# Substitutions in a minibinder against a bacterial MmcQ/YjbR family protein

The target was a bacterial MmcQ/YjbR family DNA-binding protein.

Target sequence: MPNARRDAVLAKAAKELLDYAYSLPGAWADQPWPGDFVAKVGKKVFVFSGWLEETWVLSVKLVDSHAEASALPFTEPTGYGLGKAGWVSARFAPGWRPMIETLKRWIGESYRQVAPKKLVAQLDAGAAAKKKTDASKKKRPAAKQPAPKRRSTKP

Starting binder sequence: GLTLEEQVRKHRRKMRDYIELAYIRSNMSEDEEEKRRLREALERLDREKAEFERRNPEVYDDPEIEIEMLERLFKIFRELLP

Predicted complex (target, then binder):
Amino acid sequence: MPNARRDAVLAKAAKELLDYAYSLPGAWADQPWPGDFVAKVGKKVFVFSGWLEETWVLSVKLVDSHAEASALPFTEPTGYGLGKAGWVSARFAPGWRPMIETLKRWIGESYRQVAPKKLVAQLDAGAAAKKKTDASKKKRPAAKQPAPKRRSTKP
Amino acid sequence: GLTLEEQVRKHRRKMRDYIELAYIRSNMSEDEEEKRRLREALERLDREKAEFERRNPEVYDDPEIEIEMLERLFKIFRELLP
Repeated sequence: MPNARRDAVLAKAAKELLDYAYSLPGAWADQPWPGDFVAKVGKKVFVFSGWLEETWVLSVKLVDSHAEASALPFTEPTGYGLGKAGWVSARFAPGWRPMIETLKRWIGESYRQVAPKKLVAQLDAGAAAKKKTDASKKKRPAAKQPAPKRRSTKP
Repeated sequence: GLTLEEQVRKHRRKMRDYIELAYIRSNMSEDEEEKRRLREALERLDREKAEFERRNPEVYDDPEIEIEMLERLFKIFRELLP
């Protein structure tokens, strides 16, 4: 196997974005190949995160953000027909600074494209509850929100 | 022309893209035969790669050998992906 040295900023970003993906309702981790990870909900993939040597690749399925994402210099349609289905691959070579908040929004959009409606409704209900809590600014919820599924070690 | 190192990097990228394609489609396709073919391709890929590595422990030290391995593995996808 190639022993590429990975940029610390990109490695941290890759972990942060996978953790975010895994925090979404019903999301779970799978590893299709050593060093490559996916986030799945049910049987469907909504994030692919992998490395081509030192380049970090993040692929998501977009609709609303597709045109914006496609205009950026670090993206291209995901190859071999997936681009026609809305998949976009972001590629970050060493020295690039990933746009973490933008990538989180894309992951959320990708999740909504593939997740069952019940889970999307659960996500929307949690977001609405959080907005009400923020607007009040007087109370914090006593109960924790359900913890995201822990990262699966199963291949 | 591409240098030998550039050729191996191009082959690695192509292989990465094929694995991504097969994995995503095997989990998102509504066609059960396509899902089975793609999963079978990924399993065959893993098995044949491991066998090649066992027979050629220097594969990652020699770009010509790595290119040979990747070309053999591409045949799996050409048979199962148009």

All structures and binding effects described here were predicted computationally, not measured.

## p.Glu20Ser

Serine replaced Glu20 in helix 1 of the starting binder, which could not be placed reliably on the target. Set against this first incumbent, the variant was a weaker predicted binder and was dropped. Its placement was also uncertain, so no contacts explained the difference.

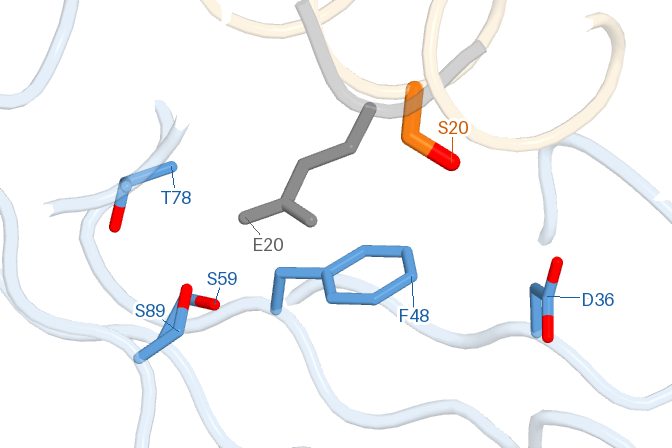
The p.Glu20Ser site is shown with the old side chain in gray, the new one in orange, and target residues including Phe48 and Ser59 in blue. Dashes in these pictures mark polar contacts in a single prediction; only those that persist from model to model count as bonds in the text.

## p.Met28Asn

Binder Met28, at the end of helix 1 and without assignable contacts, became asparagine. Predicted affinity improved greatly, and the variant became the incumbent. The binder now adopted a defined position, with Asn28 resting against target Lys44 and Val45 and hydrogen-bonding to the Val45 backbone. A short amide can donate a hydrogen bond where methionine cannot, which probably anchored this end of the helix.

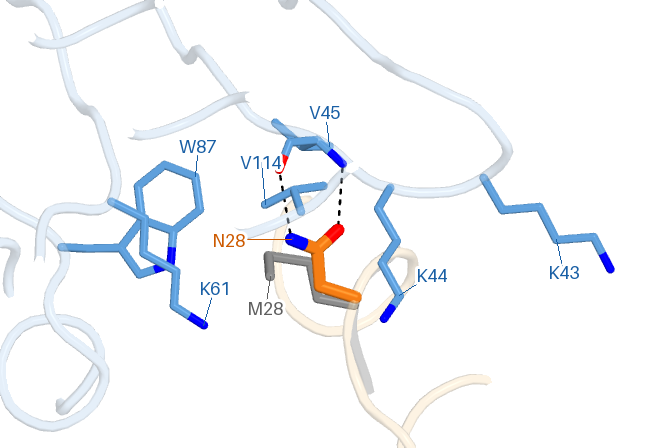
The p.Met28Asn site is shown with target Lys44, Val45 and Trp87.

## p.Arg16Leu

Leucine replaced Arg16 in binder helix 1, which formed a salt bridge with target Asp36 and touched target Val57. The binder bearing p.Arg16Leu was predicted to engage the target less tightly than the incumbent and was discarded. Leu16 met target Phe48 instead, while binder Tyr23 and Ile24 lost contact with that ring. Shorter reach and disturbed neighbouring packing may both have contributed.

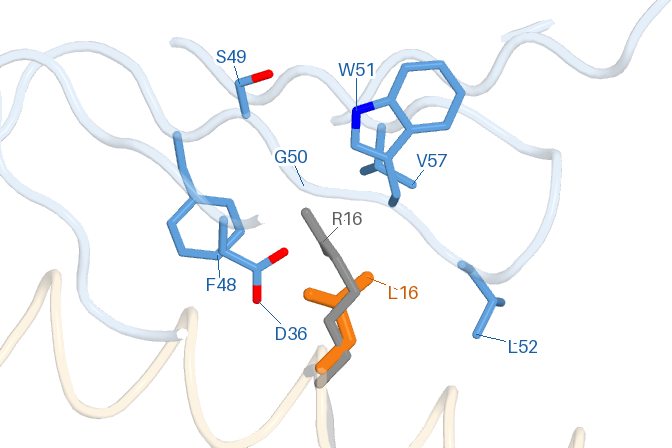
The p.Arg16Leu site is shown with target Asp36, Phe48 and Val57.

## p.Arg13Asp and p.Lys49Asp

Two basic binder residues became aspartate. Arg13 in helix 1 had touched target Leu52 and paired with target Glu76, close to the like charge of target Arg91; Lys49 in helix 2 had lain against target Trp33. The computed verdict was a loss, and the incumbent stood. Both packing contacts survived, but the salt bridge did not. An acid near target Glu76 was plausibly unfavorable, although the two substitutions were not separated.

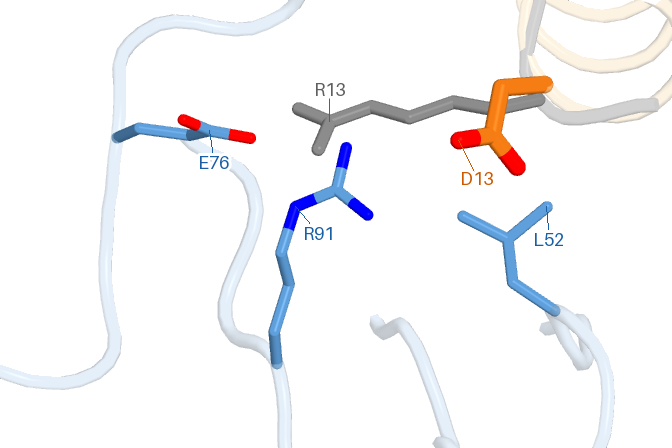
The p.Arg13Asp site is shown with target Leu52, Glu76 and Arg91.

## p.Arg12Tyr

Binder Arg12 in helix 1, which lay against target Glu53 in a salt bridge, became tyrosine. Modelled binding was diminished in this mutant, which was not kept. Tyr12 contacted target Met1, and binder Tyr23 gained target Asp30 and Lys40. These additions apparently did not repay the lost charge pair.

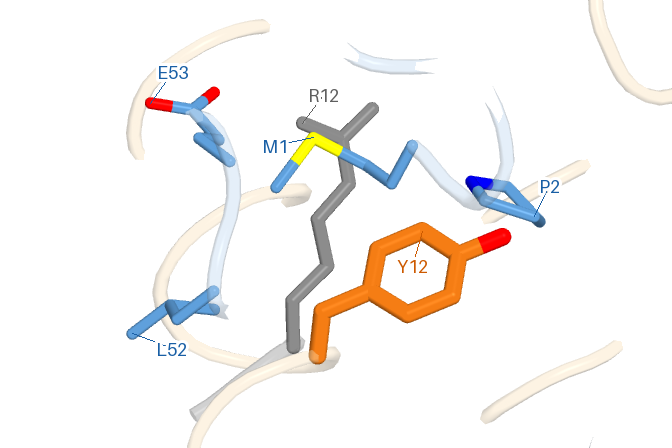
The p.Arg12Tyr site is shown with target Met1 and Glu53.

## p.Asn27Tyr and p.Asn28Tyr

Tyrosines replaced both asparagines ending binder helix 1. Asn27 had hydrogen-bonded to target Lys40 and touched target Val45, whose backbone Asn28 held. Set against the incumbent, the variant was a far weaker predicted binder and was rejected. No reliable binding mode remained. The bulky rings probably could not reproduce the amides' close hydrogen bonds, though neither substitution could be blamed alone.

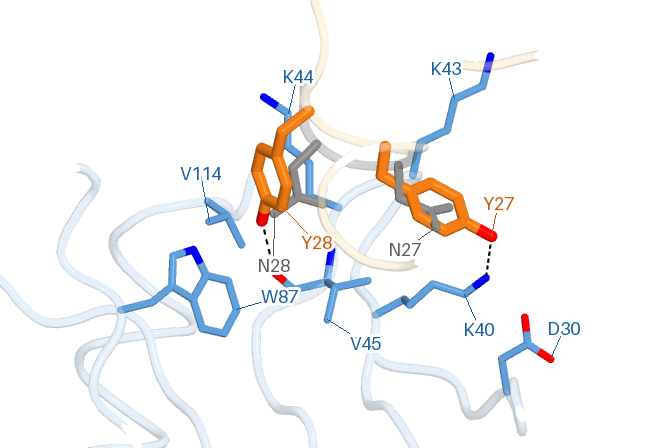
The p.Asn27Tyr and p.Asn28Tyr sites are shown with target Lys40, Lys44 and Val45.

## p.Asp17Val

Valine replaced Asp17 in binder helix 1, which rested on target Tyr80. Predicted affinity was roughly maintained, and the incumbent was retained. Val17 only grazed target Leu52. Binder Arg13 lost target Glu76, and binder Arg16 traded target Val57 for Phe48, while binder Arg9 paired with target Glu54 and binder Met15 reached target Trp33. The gains and losses may have cancelled.

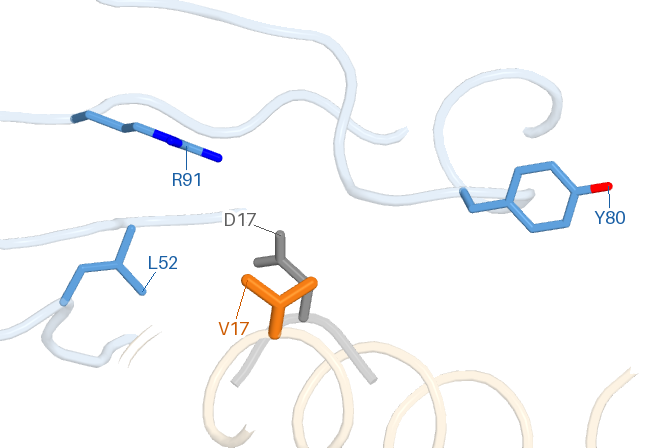
The p.Asp17Val site is shown with target Leu52, Tyr80 and Arg91.

## p.Arg9Ala and p.Leu21Lys

In binder helix 1, alanine replaced Arg9, which brushed target Glu53, and lysine replaced Leu21, which sat against target Tyr80 and Leu82. The binder bearing both was expected to engage the target less tightly than the incumbent and was set aside. Ala9 made no persistent contact, whereas Lys21 kept leucine's partners. Placing a charge on that hydrophobic patch was one possible cost. Another, despite added packing nearby, was the loss of the bridge between binder Arg13 and target Glu76.

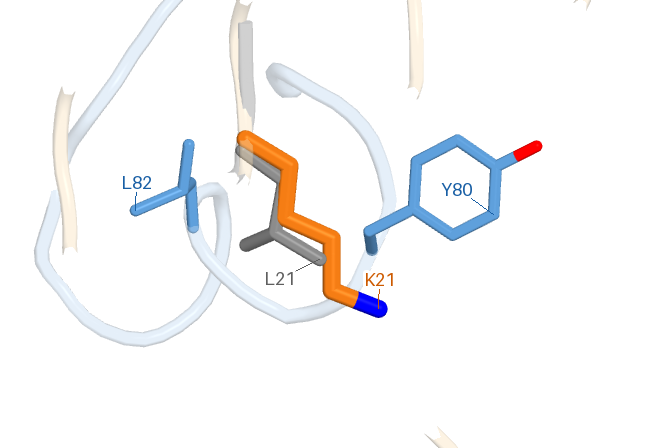
The p.Leu21Lys site is shown with target Tyr80 and Leu82.

## p.Asn28Asp

Binder Asn28, which touched target Lys44 and Val45 and bonded to the latter's backbone, became aspartate. The computed verdict was a large loss, so asparagine stayed. Asp28 left those partners for a salt bridge with target Lys61 and a hydrogen bond to target Trp87, while binder Arg13 and Arg16 lost their salt bridges. Aspartate matches asparagine in size but, like methionine, lacks a side-chain donor, suggesting that this site depended on the amide.

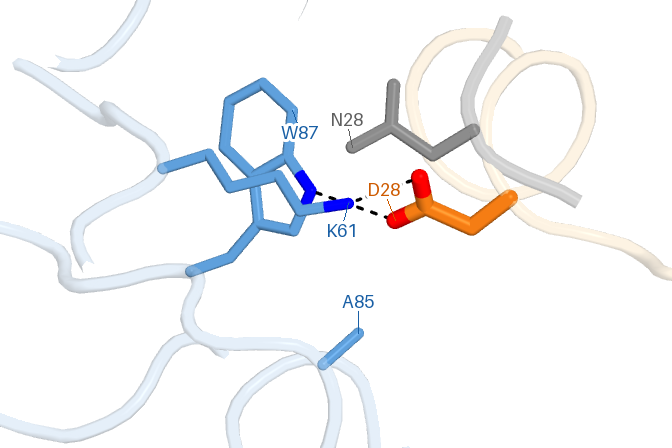
The p.Asn28Asp site is shown with target Lys61, Ala85 and Trp87, with the old binder superimposed on the new pose.

## p.Ile19Leu

Ile19 in binder helix 1, which contacted target Trp33, became leucine. Modelled binding was enhanced, and this mutant became the incumbent. Leu19 kept the same partner, binder Tyr23 gained target Trp33 and Lys40, and binder Arg16 gained target Leu52 while losing its bridge to Asp36. Binder Leu45 and Lys49 lost contact with the tryptophan. Moving the side-chain branch away from the backbone suits a helix and may have let helix 1 seat better.

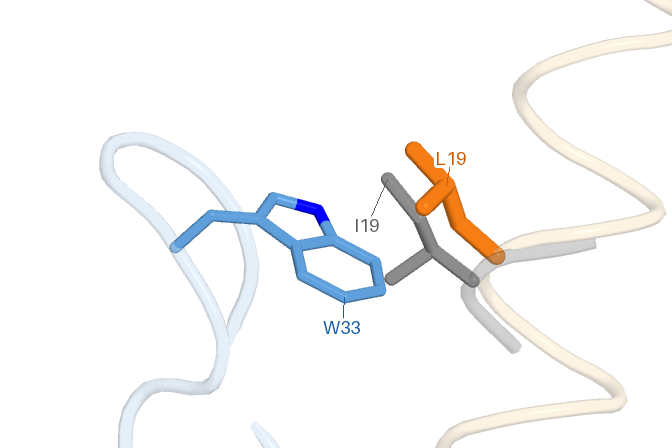
The p.Ile19Leu site is shown with target Trp33.

## p.Arg16Phe and p.Leu45Tyr

Phenylalanine replaced binder Arg16, then touching target Leu52 and Val57, and tyrosine replaced binder Leu45 in helix 2, which had no stable partner. Set against the incumbent, the variant was a stronger predicted binder, and both substitutions were carried forward. Phe16 spread across target Gly50, Trp51, Leu52 and Val57. Tyr45 only skimmed target Trp33, but binder Leu42 now packed against that ring and binder Asp46 hydrogen-bonded to it. Either the broader nonpolar coverage or the closer engagement of helix 2 could have explained the gain.

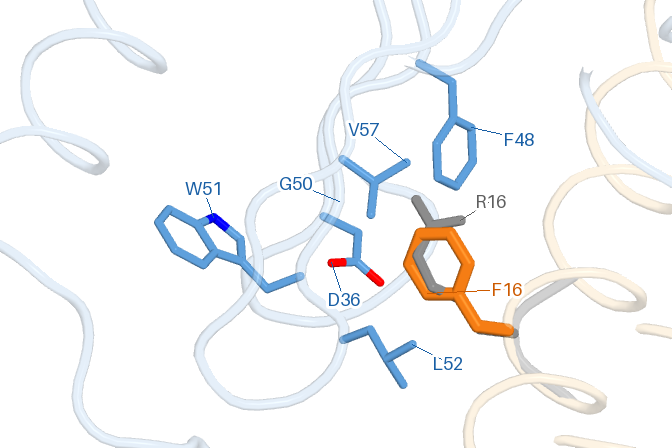
The p.Arg16Phe site is shown with target Gly50, Trp51, Leu52 and Val57.

## p.Arg13Lys and p.Asp46Arg

Binder Arg13, partnered with target Leu52 and Glu76, became lysine, and binder Asp46, hydrogen-bonded to target Trp33, became arginine. Predicted affinity was essentially maintained, and neither substitution was adopted. Lys13 reproduced arginine's contacts, suggesting that either cation served. Arg46 bonded to the backbone of target Pro32, perhaps offsetting the packing lost between binder Ile24 and target Phe48 and between binder Leu42 and target Trp33.

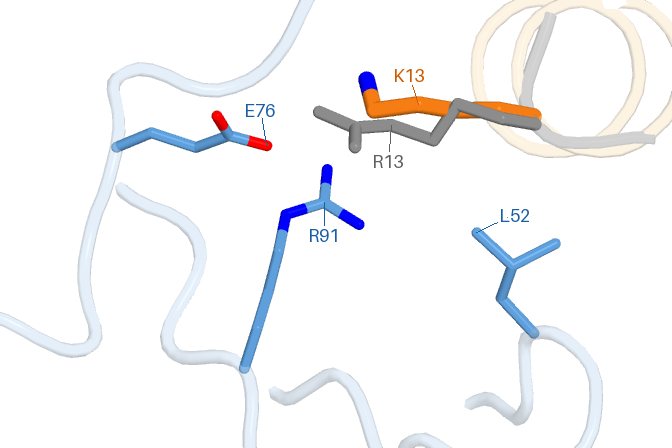
The p.Arg13Lys site is shown with target Leu52, Glu76 and Arg91.

## p.Tyr60Phe

Tyr60, in a binder loop and touching target Pro2, became phenylalanine. The binder bearing p.Tyr60Phe was predicted to engage the target about as tightly as the incumbent, which remained in place. Phe60 made no lasting contact, implying that this peripheral interaction contributed little.

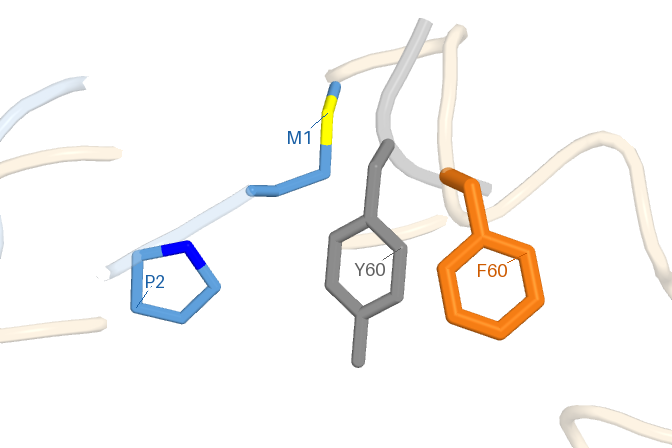
The p.Tyr60Phe site is shown with target Met1 and Pro2.

## p.Phe16Lys and p.Glu20Met

Lysine replaced binder Phe16, which covered target Gly50 to Leu52 and Val57. Methionine replaced binder Glu20, which touched target Phe48 and hydrogen-bonded to target Ser59. The computed verdict was a loss, and the pair was discarded. Lys16 exchanged the ring's packing for a salt bridge with target Asp36 and a bond to the target Trp51 backbone; Met20 kept only the Phe48 contact. The lost packing, the lost Ser59 bond, or both probably outweighed the new polar contacts.

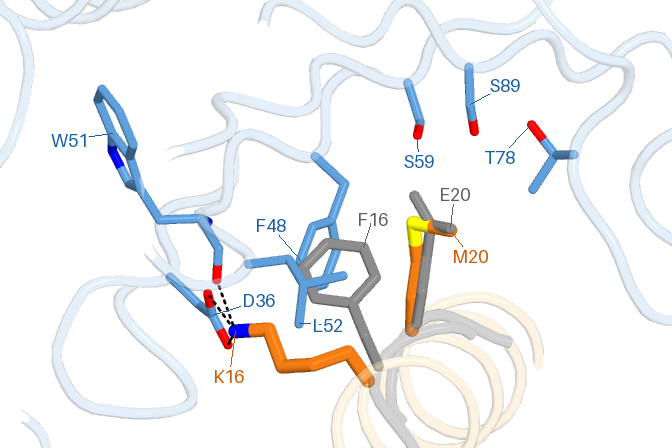
The p.Phe16Lys and p.Glu20Met sites are shown with target Asp36, Phe48, Trp51 and Ser59.

## p.Glu30Arg

Binder Glu30, which formed a salt bridge with target Lys44 from the loop after helix 1, became arginine. Modelled binding was sharply diminished, and the mutant was rejected. Arg30 found no stable partner, and the binder shifted: helix 1 gained contacts with target Pro32 and Trp33, while binder Arg12 and Arg13 lost their salt bridges. Turning attraction to target Lys44 into repulsion likely unsettled the whole helix.

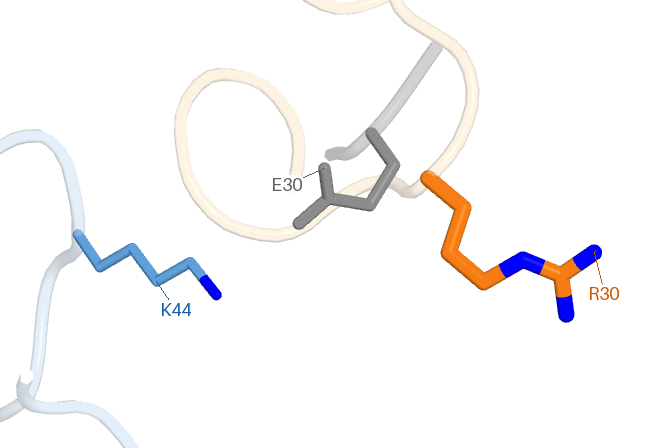
The p.Glu30Arg site is shown with target Lys44.

## p.Phe16Arg

Binder Phe16, lying over target Gly50 to Leu52 and Val57, was returned to arginine with binder Tyr45 still present. Set against the incumbent, the variant was a roughly equivalent predicted binder, and phenylalanine was kept. Arg16 touched target Leu52 and Val57 despite the nearby positive charge of target Arg91. Its long side chain apparently supplied enough packing, suggesting that the earlier paired gain owed something to p.Leu45Tyr.

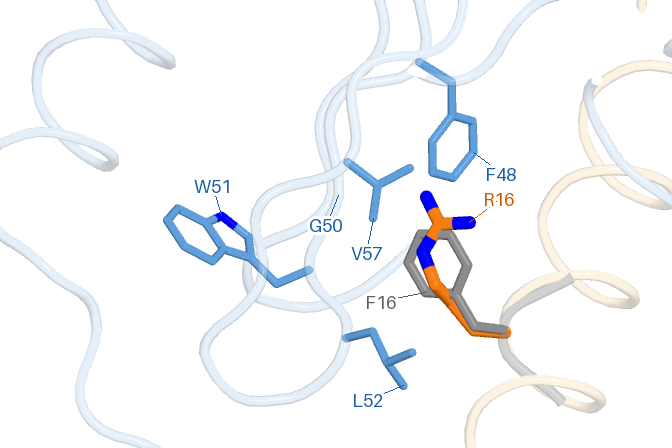
The p.Phe16Arg site is shown with target Gly50, Trp51, Leu52 and Val57.

## Final design and target preferences

The best design carried p.Arg16Phe, p.Ile19Leu, p.Met28Asn and p.Leu45Tyr. It was predicted to bind far better than the starting binder, through a confidently modelled interface.

Final binder sequence: GLTLEEQVRKHRRKMFDYLELAYIRSNNSEDEEEKRRLREALERYDREKAEFERRNPEVYDDPEIEIEMLERLFKIFRELLP

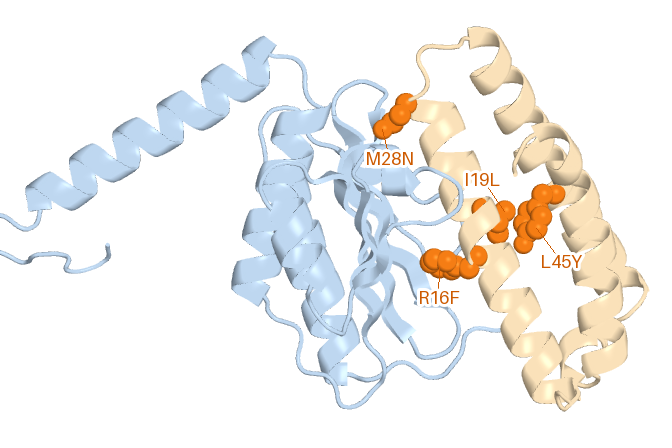
The final complex is shown with the target in pale blue, the binder in pale orange, and side chains differing from the start as orange spheres.

The predictions favored an interface carried by binder helix 1 and secured by polar contacts at both ends. At one end, binder Asn28 bonded to the target Val45 backbone and binder Glu30 paired with target Lys44, alongside the bond from binder Asn27 to target Lys40. At the other, cations at binder positions 12 and 13 met target Glu53 and Glu76.

Between these anchors, the models favored leucine over isoleucine at binder position 19, against target Trp33, and either phenylalanine or arginine at position 16, reaching target Leu52 and Val57. Binder Leu21 covered target Tyr80 and Leu82, and binder Glu20 bonded to target Ser59. Binder Tyr23 and Ile24 packed broadly around target Val45 and Phe48, although neither was varied. Helix 2 added support at target Trp33.

The predictions argued most strongly against methionine or aspartate at binder position 28, paired tyrosines at 27 and 28, and charge reversal at 30. They also disfavored tyrosine at 12, leucine at 16 and serine at 20 and, on the evidence of paired substitutions only, aspartate at 13 and lysine at 16 or 21. Valine at 17 and phenylalanine at 60 were tolerated.